Minibinder substitutions against a Microbacteriaceae HTH cro/C1-type domain-containing protein

Target sequence: MQTNDSSQDGVILSIELLRIARGMTRKDLAEKLGKDQFWIGHRMNNRVMFKFHEIEAIAAAFGLTIEQFLAVPDAIPQPMQAVAS

Starting binder, 92 residues: SVEEDLRRLAERIEAVADGEGTAEDVLRAVDRLLEHPRVRGASRRFRRPVNVFRRVERALEAAGMKEGLQQARKDLREDHRAFIEEALEALQ

The two are predicted to dock like this:
């Protein structure tokens, strides 16, 4: 199963907020997942939709549950500085 | 023309990366481009990443994260540059 357009945007937003808060490049995240910059780039530019197991792996890479990971964008205009810990 | 609107979009993205433009300027350029029937179906590649960028930008501004904000603006350029260049070449 893969995301639809609405949930894809939310996943991308969570990734960007968390990785930037932790000082990570997109390449750094991809490598932590055992992937390369093409894998992450194709998903960030909407060429490829995230599959559910990929979202699970990303949340785990940040040390979060899926629910915590997906909730990060709800903090506009107050980004989740605490998620960096 | 599609070519003119693609070049305008590229210019607005570069302006954001340089700290001189806004996501709203980019979205206006995208919306003008998407009025062309030939490219109307490309909203996934043109508009959606800019909308996500705008939300990231707002969050980082609210957090006072200047270095992260500068990086996000450069990431917007990298996300779109090759795609726009390919589209422009295809129209020549």
């Amino acid at each position: 199963m893969q995301t639809n357009d609405s949930s894809q945007d939310g996943v991308i937003l969570s990734i960007e907020l968390l990785r930037i808060a932790r000082g990570m490049t997109r390449k750094d995240l991809a490598e932590k997942l055992g992937k390369d910059q093409f894998w992450i780039g194709h998903r960030m530019n909407n060429r490829v939709m995230f599959k559910f197991h990929e979202i699970e792996a990303i949340a785990a890479a940040f040390g979060l549950t899926i629910e915590q990971f997906l909730a990060v964008p709800d903090a506009i205009p107050q980004p989740m500085q605490a998620v960096a810990s | 023309s599609v070519e003119e609107d693609l070049r305008r979009l590229a210019e607005r993205i570069e302006a954001v990366a340089d700290g001189e433009g806004t996501a709203e300027d980019v979205l206006r350029a995208v919306d003008r481009l998407l009025e062309h029937p030939r490219v109307r179906g490309a909203s996934r590649r043109f508009r959606r990443p800019v909308n996500v960028f705008r939300r990231v930008e707002r969050a980082l501004e609210a957090a006072g994260m200047k270095e992260g904000l500068q990086q996000a603006r450069k990431d917007l350029r990298e996300d779109h540059r090759a795609f726009i260049e390919e589209a422009l070449e295809a129209l020549q």

The site combined the target's hydrophobic Ile12, Leu13, Leu17, Ile20 and Ala21 with its charged Asp5, Asp9, Glu16, Arg19 and Arg26, plus a stretch from Met44 to Arg47. The binder met it with helix 3, the following loop and helix 4. All structures were computed, and every effect on binding was a call from a prediction, not a measurement. Each step was compared with the reference, the best design up to that point.

Step 1. With phenylalanine in place of binder Arg44, predicted binding was much weaker. The arginine, on helix 3, had formed a salt bridge with target Asp5, and the variant had no reliable pose. An uncharged ring cannot pair with a carboxylate, which may explain the loss.

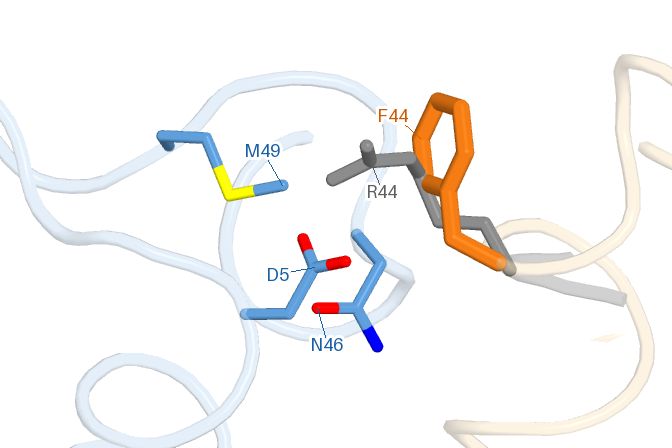
Phenylalanine (orange) in place of binder Arg44 (gray), with target Asp5, Asn46 and Met49 (blue). Only one of the repeated predictions is pictured each time, with dashes for its possible hydrogen bonds; the text counts only contacts that most of the models share.

Step 2. Alanine in place of Met65, in the binder's loop, was predicted to be deleterious. Methionine had rested against target Ile20 and Ala21, and without it the complex was uncertain. A methyl group was probably too short to cover that patch.

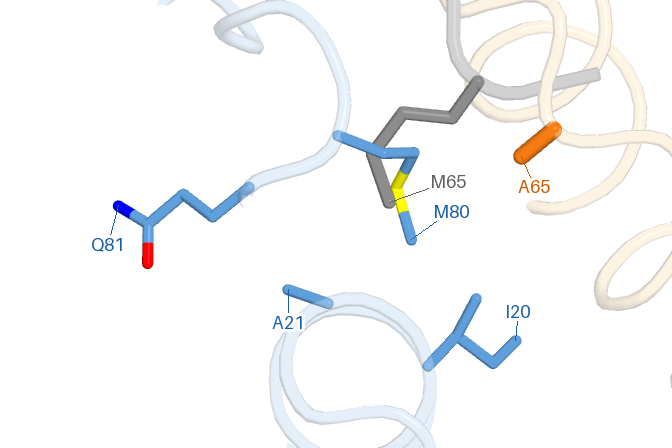
Alanine in place of binder Met65, with target Ile20 and Ala21.

Step 3. Tyrosine in place of Leu60, on binder helix 3, was predicted to diminish binding sharply. Leucine had packed against target Ile20, whereas the variant could not be placed with confidence. The larger, hydroxyl-bearing ring may have fitted this aliphatic contact poorly.

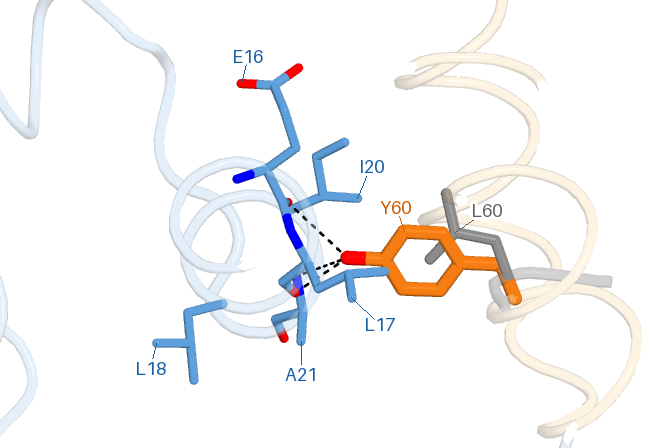
Tyrosine in place of binder Leu60, with target Glu16, Leu17 and Ile20.

Step 4. The design with valine in place of binder Ala59 was predicted to bind far worse. This helix 3 alanine had lain against target Leu17, and no dependable pose remained. Valine is also hydrophobic, so its branched bulk or lower helix propensity was the likelier problem.

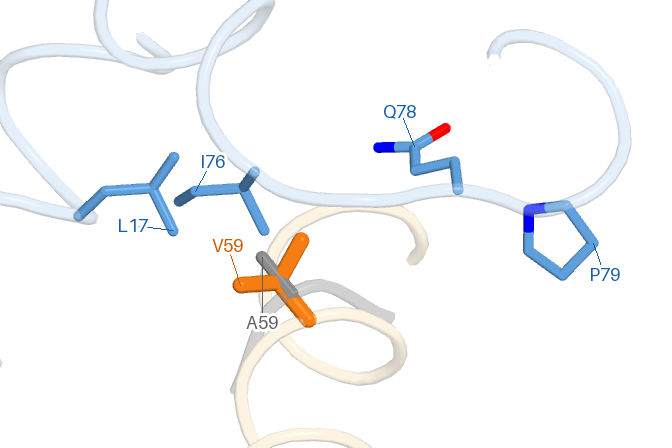
Valine in place of binder Ala59, with target Leu17 and Ile76.

Step 5. Phenylalanine in place of binder Arg44, together with serine in place of Met65, was expected to hurt. The side chains that had met target Asp5, Ile20 and Ala21 were gone, and the pose was uncertain. The drop was smaller than with phenylalanine alone, which the contacts did not explain.

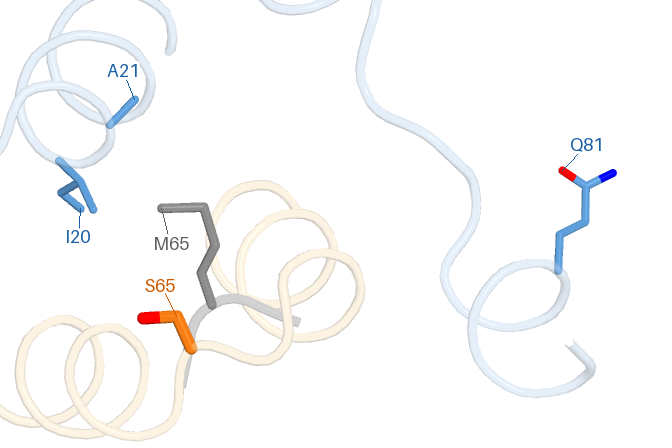
Serine in place of binder Met65, with target Ile20, Ala21 and Gln81.

Step 6. Threonine in place of Val52, on binder helix 3, made predicted binding weaker. Valine had sat against target Asp9 and Ile12, and the variant lacked a trustworthy pose. Threonine has nearly the same shape but swaps a methyl for a hydroxyl, suggesting that this spot needed a nonpolar surface.

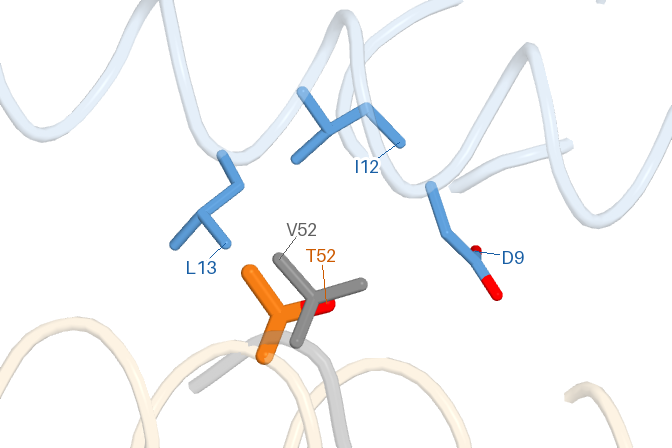
Threonine in place of binder Val52, with target Asp9, Ile12 and Leu13.

Step 7. Alanine in place of binder Val2 was predicted to be beneficial, and this design became the reference. Neither residue, at the start of helix 1, kept steady contact with the target. Alanine's preference for helices could have contributed, but the contacts offered no explanation.

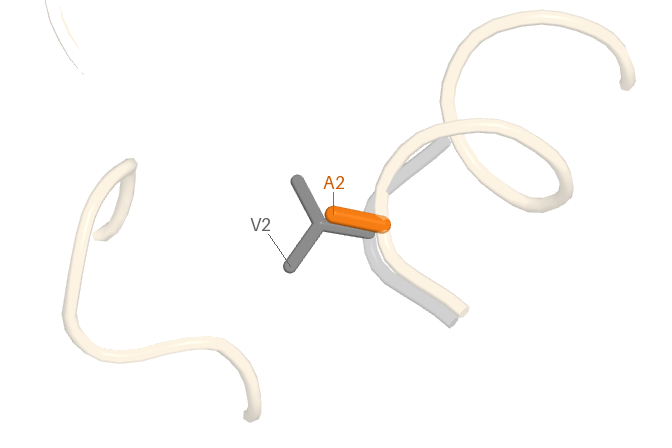
Alanine in place of binder Val2, with the old binder laid onto the new pose and no target residue close enough to draw.

Step 8. Tryptophan in place of Asp75, on binder helix 4, was expected to hurt badly. Aspartate had formed a salt bridge with target Arg19 while lying near the like-charged Glu16. The variant had no convincing pose, so any relief from repulsion was apparently outweighed by the lost bridge or added bulk.

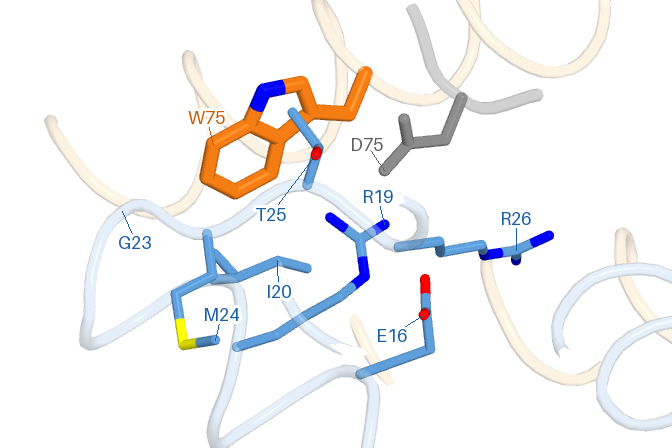
Tryptophan in place of binder Asp75, with target Glu16, Arg19 and Arg26.

Step 9. With phenylalanine in place of binder Glu86, the design was predicted to bind worse. In the reference, this helix 4 glutamate had paired with target Arg47, while the ring found no steady partner. Some packing appeared elsewhere, including binder Met65 on target Ile20, but seemingly did not make up for the salt bridge.

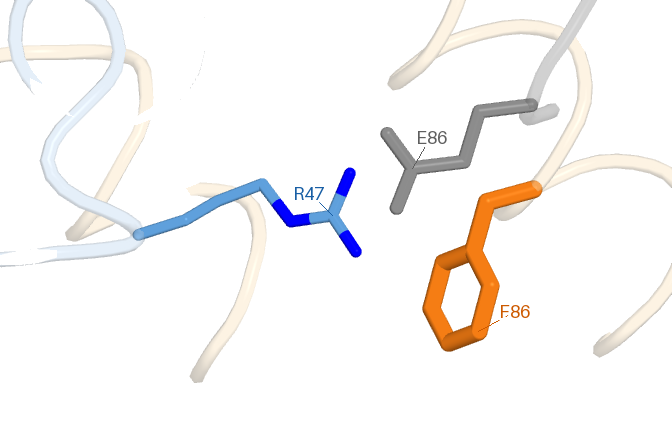
Phenylalanine in place of binder Glu86, with target Arg47.

Step 10. Histidine in place of Arg45, on binder helix 3, was predicted to diminish binding. Arginine had packed against target Arg47 despite their shared charge, and histidine only grazed it. The long side chain's contact may have been worth more than the repulsion cost.

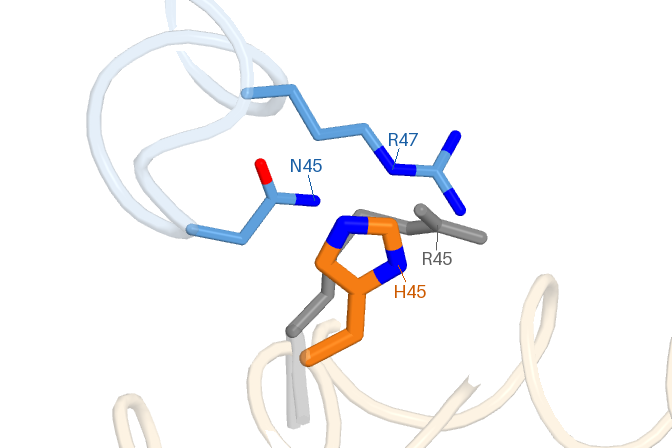
Histidine in place of binder Arg45, with target Asn45 and Arg47.

Step 11. Predicted binding was weaker with asparagine in place of binder Arg48 and aspartate in place of Pro49, both on helix 3. Arginine had formed salt bridges with target Asp5 and Asp9 and a hydrogen bond to the Asp5 backbone, while proline had packed against target Asn45. Both replacements made only glancing contacts. Losing the charge pairs was a plausible cause, though neither substitution was tried alone.

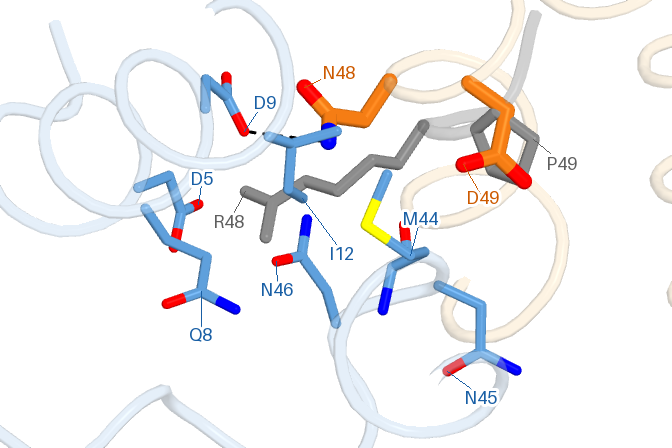
Asparagine and aspartate in place of binder Arg48 and Pro49, with target Asp5, Asp9, Asn45 and Asn46.

Step 12. Arginine in place of Glu85, on binder helix 4, was predicted to boost binding greatly and was kept in the new reference. Neither side chain touched the target consistently, so the effect was presumably indirect. Binder Arg45 gained a backbone hydrogen bond with target Asn46 and no longer lay close to target Arg47. Binder Arg48 and Val52 added packing against target Asp9 and Leu13, respectively.

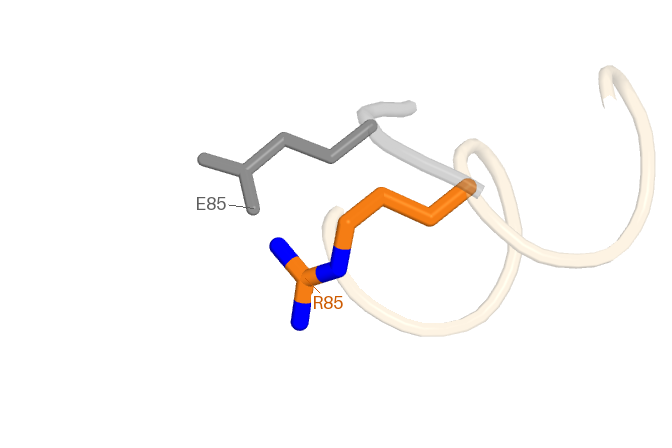
Arginine in place of binder Glu85, with no target residue close enough to draw.

Step 13. Valine in place of binder Ile84 was predicted to be deleterious. This helix 4 position had no steady target contact before or after, but the hydrogen bond between binder Arg45 and target Asn46 disappeared. The shorter side chain may have altered the binder's internal packing.

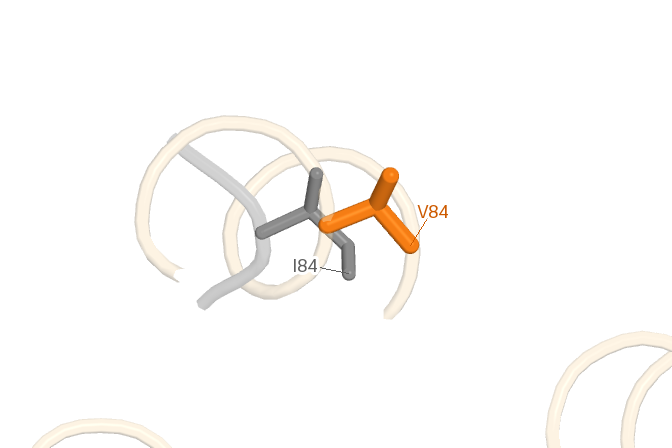
Valine in place of binder Ile84, with no target residue close enough to draw.

Step 14. The design with threonine in place of binder Arg45 and tryptophan in place of Asp75 was predicted to bind much worse. The original residues had engaged target Asn46, Arg19 and Arg26, and the new pose was unreliable. Tryptophan alone had caused a large drop in step 8, so threonine's share was unclear.

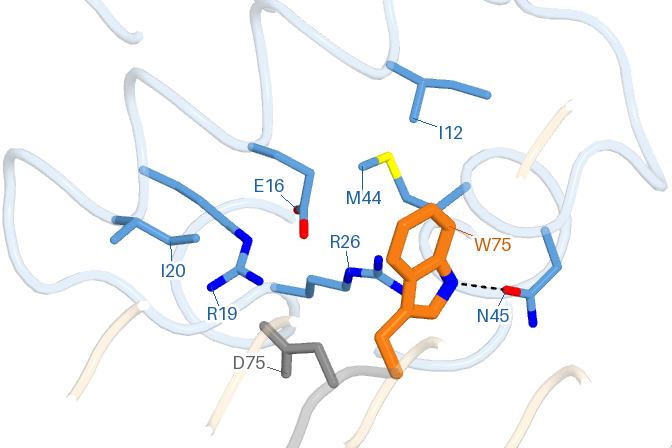
Tryptophan in place of binder Asp75, with target Glu16, Arg19 and Arg26.

Step 15. Glycine in place of binder Asp75 left predicted binding far weaker. The salt bridge with target Arg19 vanished, and only a marginal contact with target Arg26 survived. Since both a tiny and a bulky replacement fared poorly, the missing carboxylate was the simplest shared explanation, though glycine can also destabilize a helix.

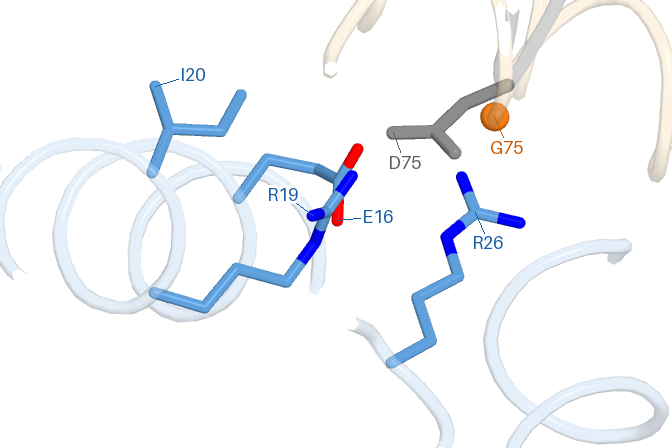
Glycine in place of binder Asp75, with target Glu16, Arg19 and Arg26.

Step 16. Arginine in place of Ala62, on binder helix 3, was expected to hurt considerably. Alanine had by then no steady target contact, and arginine made none. Binder Arg45 lost its hydrogen bond with target Asn46, but little else accounted for so large an effect.

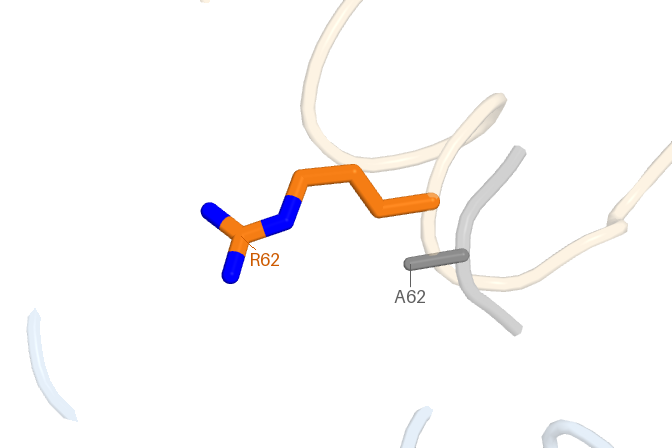
Arginine in place of binder Ala62, with no target residue close enough to draw.

Step 17. Predicted binding was stronger with glutamate in place of binder Arg8 and valine in place of Pro49, and both were carried forward. Position 8, on helix 1, had no steady target contact either way. Proline had only brushed target Met44, Asn45 and Asn46 in the reference, whereas valine packed against Asn45. Binder Val52 gained contact with target Asp9, and binder Val56 traded target Leu17 for Glu16. Valine may have fitted more snugly, but the substitutions' effects could not be separated.

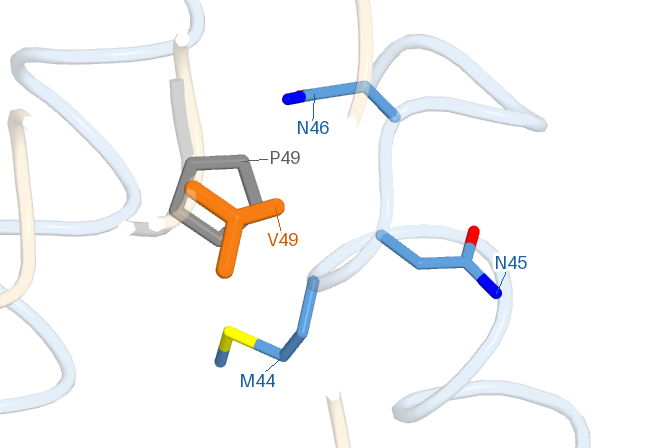
Valine in place of binder Pro49, with target Met44, Asn45 and Asn46.

Step 18. Tyrosine in place of both Val49 and Arg55, on binder helix 3, was predicted to be strongly deleterious. Tyr49 gave up valine's contact with target Asn45, packed against target Ile12 and hydrogen-bonded to target Glu16 and Arg26. Tyr55 lay against target Leu13, as arginine had. Binder Arg48 lost a hydrogen bond to target Asn46, and binder Asp75 its packing against target Arg26. The new contacts may have displaced better ones, although neither tyrosine could be singled out.

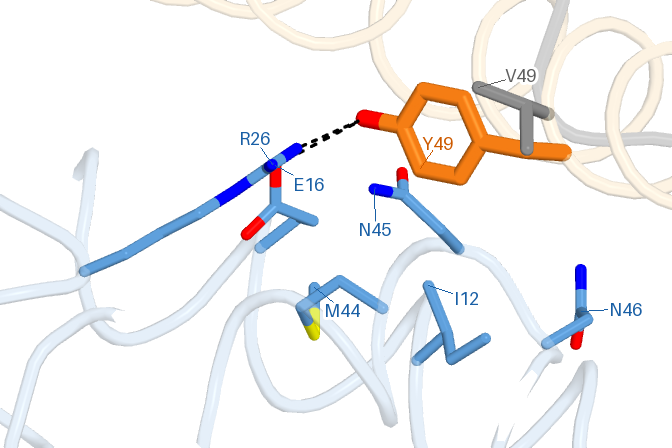
Tyrosine in place of binder Val49, with target Ile12, Glu16, Arg26 and Asn45.

The best design overall came from step 17 and carried Ala2, Glu8, Val49 and Arg85. Its modelled interface was confident, and it was predicted to bind far better than the starting binder.

Final sequence: SAEEDLRELAERIEAVADGEGTAEDVLRAVDRLLEHPRVRGASRRFRRVVNVFRRVERALEAAGMKEGLQQARKDLREDHRAFIREALEALQ

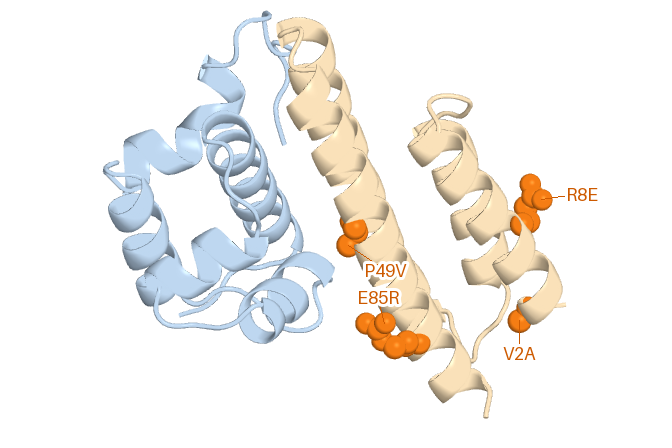
The final complex, with the target pale blue, the binder pale orange and side chains that differ from the start as orange spheres.

For this target, the predictions favored an aliphatic center flanked by complementary charges. Binder Val52, Val56, Leu60 and Met65 covered the target helix from Asp9 to Ala21, joined by binder Arg55 against target Leu13. On one side, binder Arg48 paired with target Asp5 and Asp9, while binder Arg45 and Val49 met target Asn46 and Asn45, respectively. On the other, binder Asp75 and Asp79 paired with target Arg19 and Arg26. Asp75 was preferred even beside target Glu16, although Val56 and Asp79 were never varied.

The predictions argued against aromatic replacements at binder positions 44, 60, 75 and 86, a polar residue at 52, a short one at 65, and enlarging Ala59 or Ala62. Positions outside the interface also mattered: Ala2, Ile84 and Arg85 were each preferred without any steady target contact.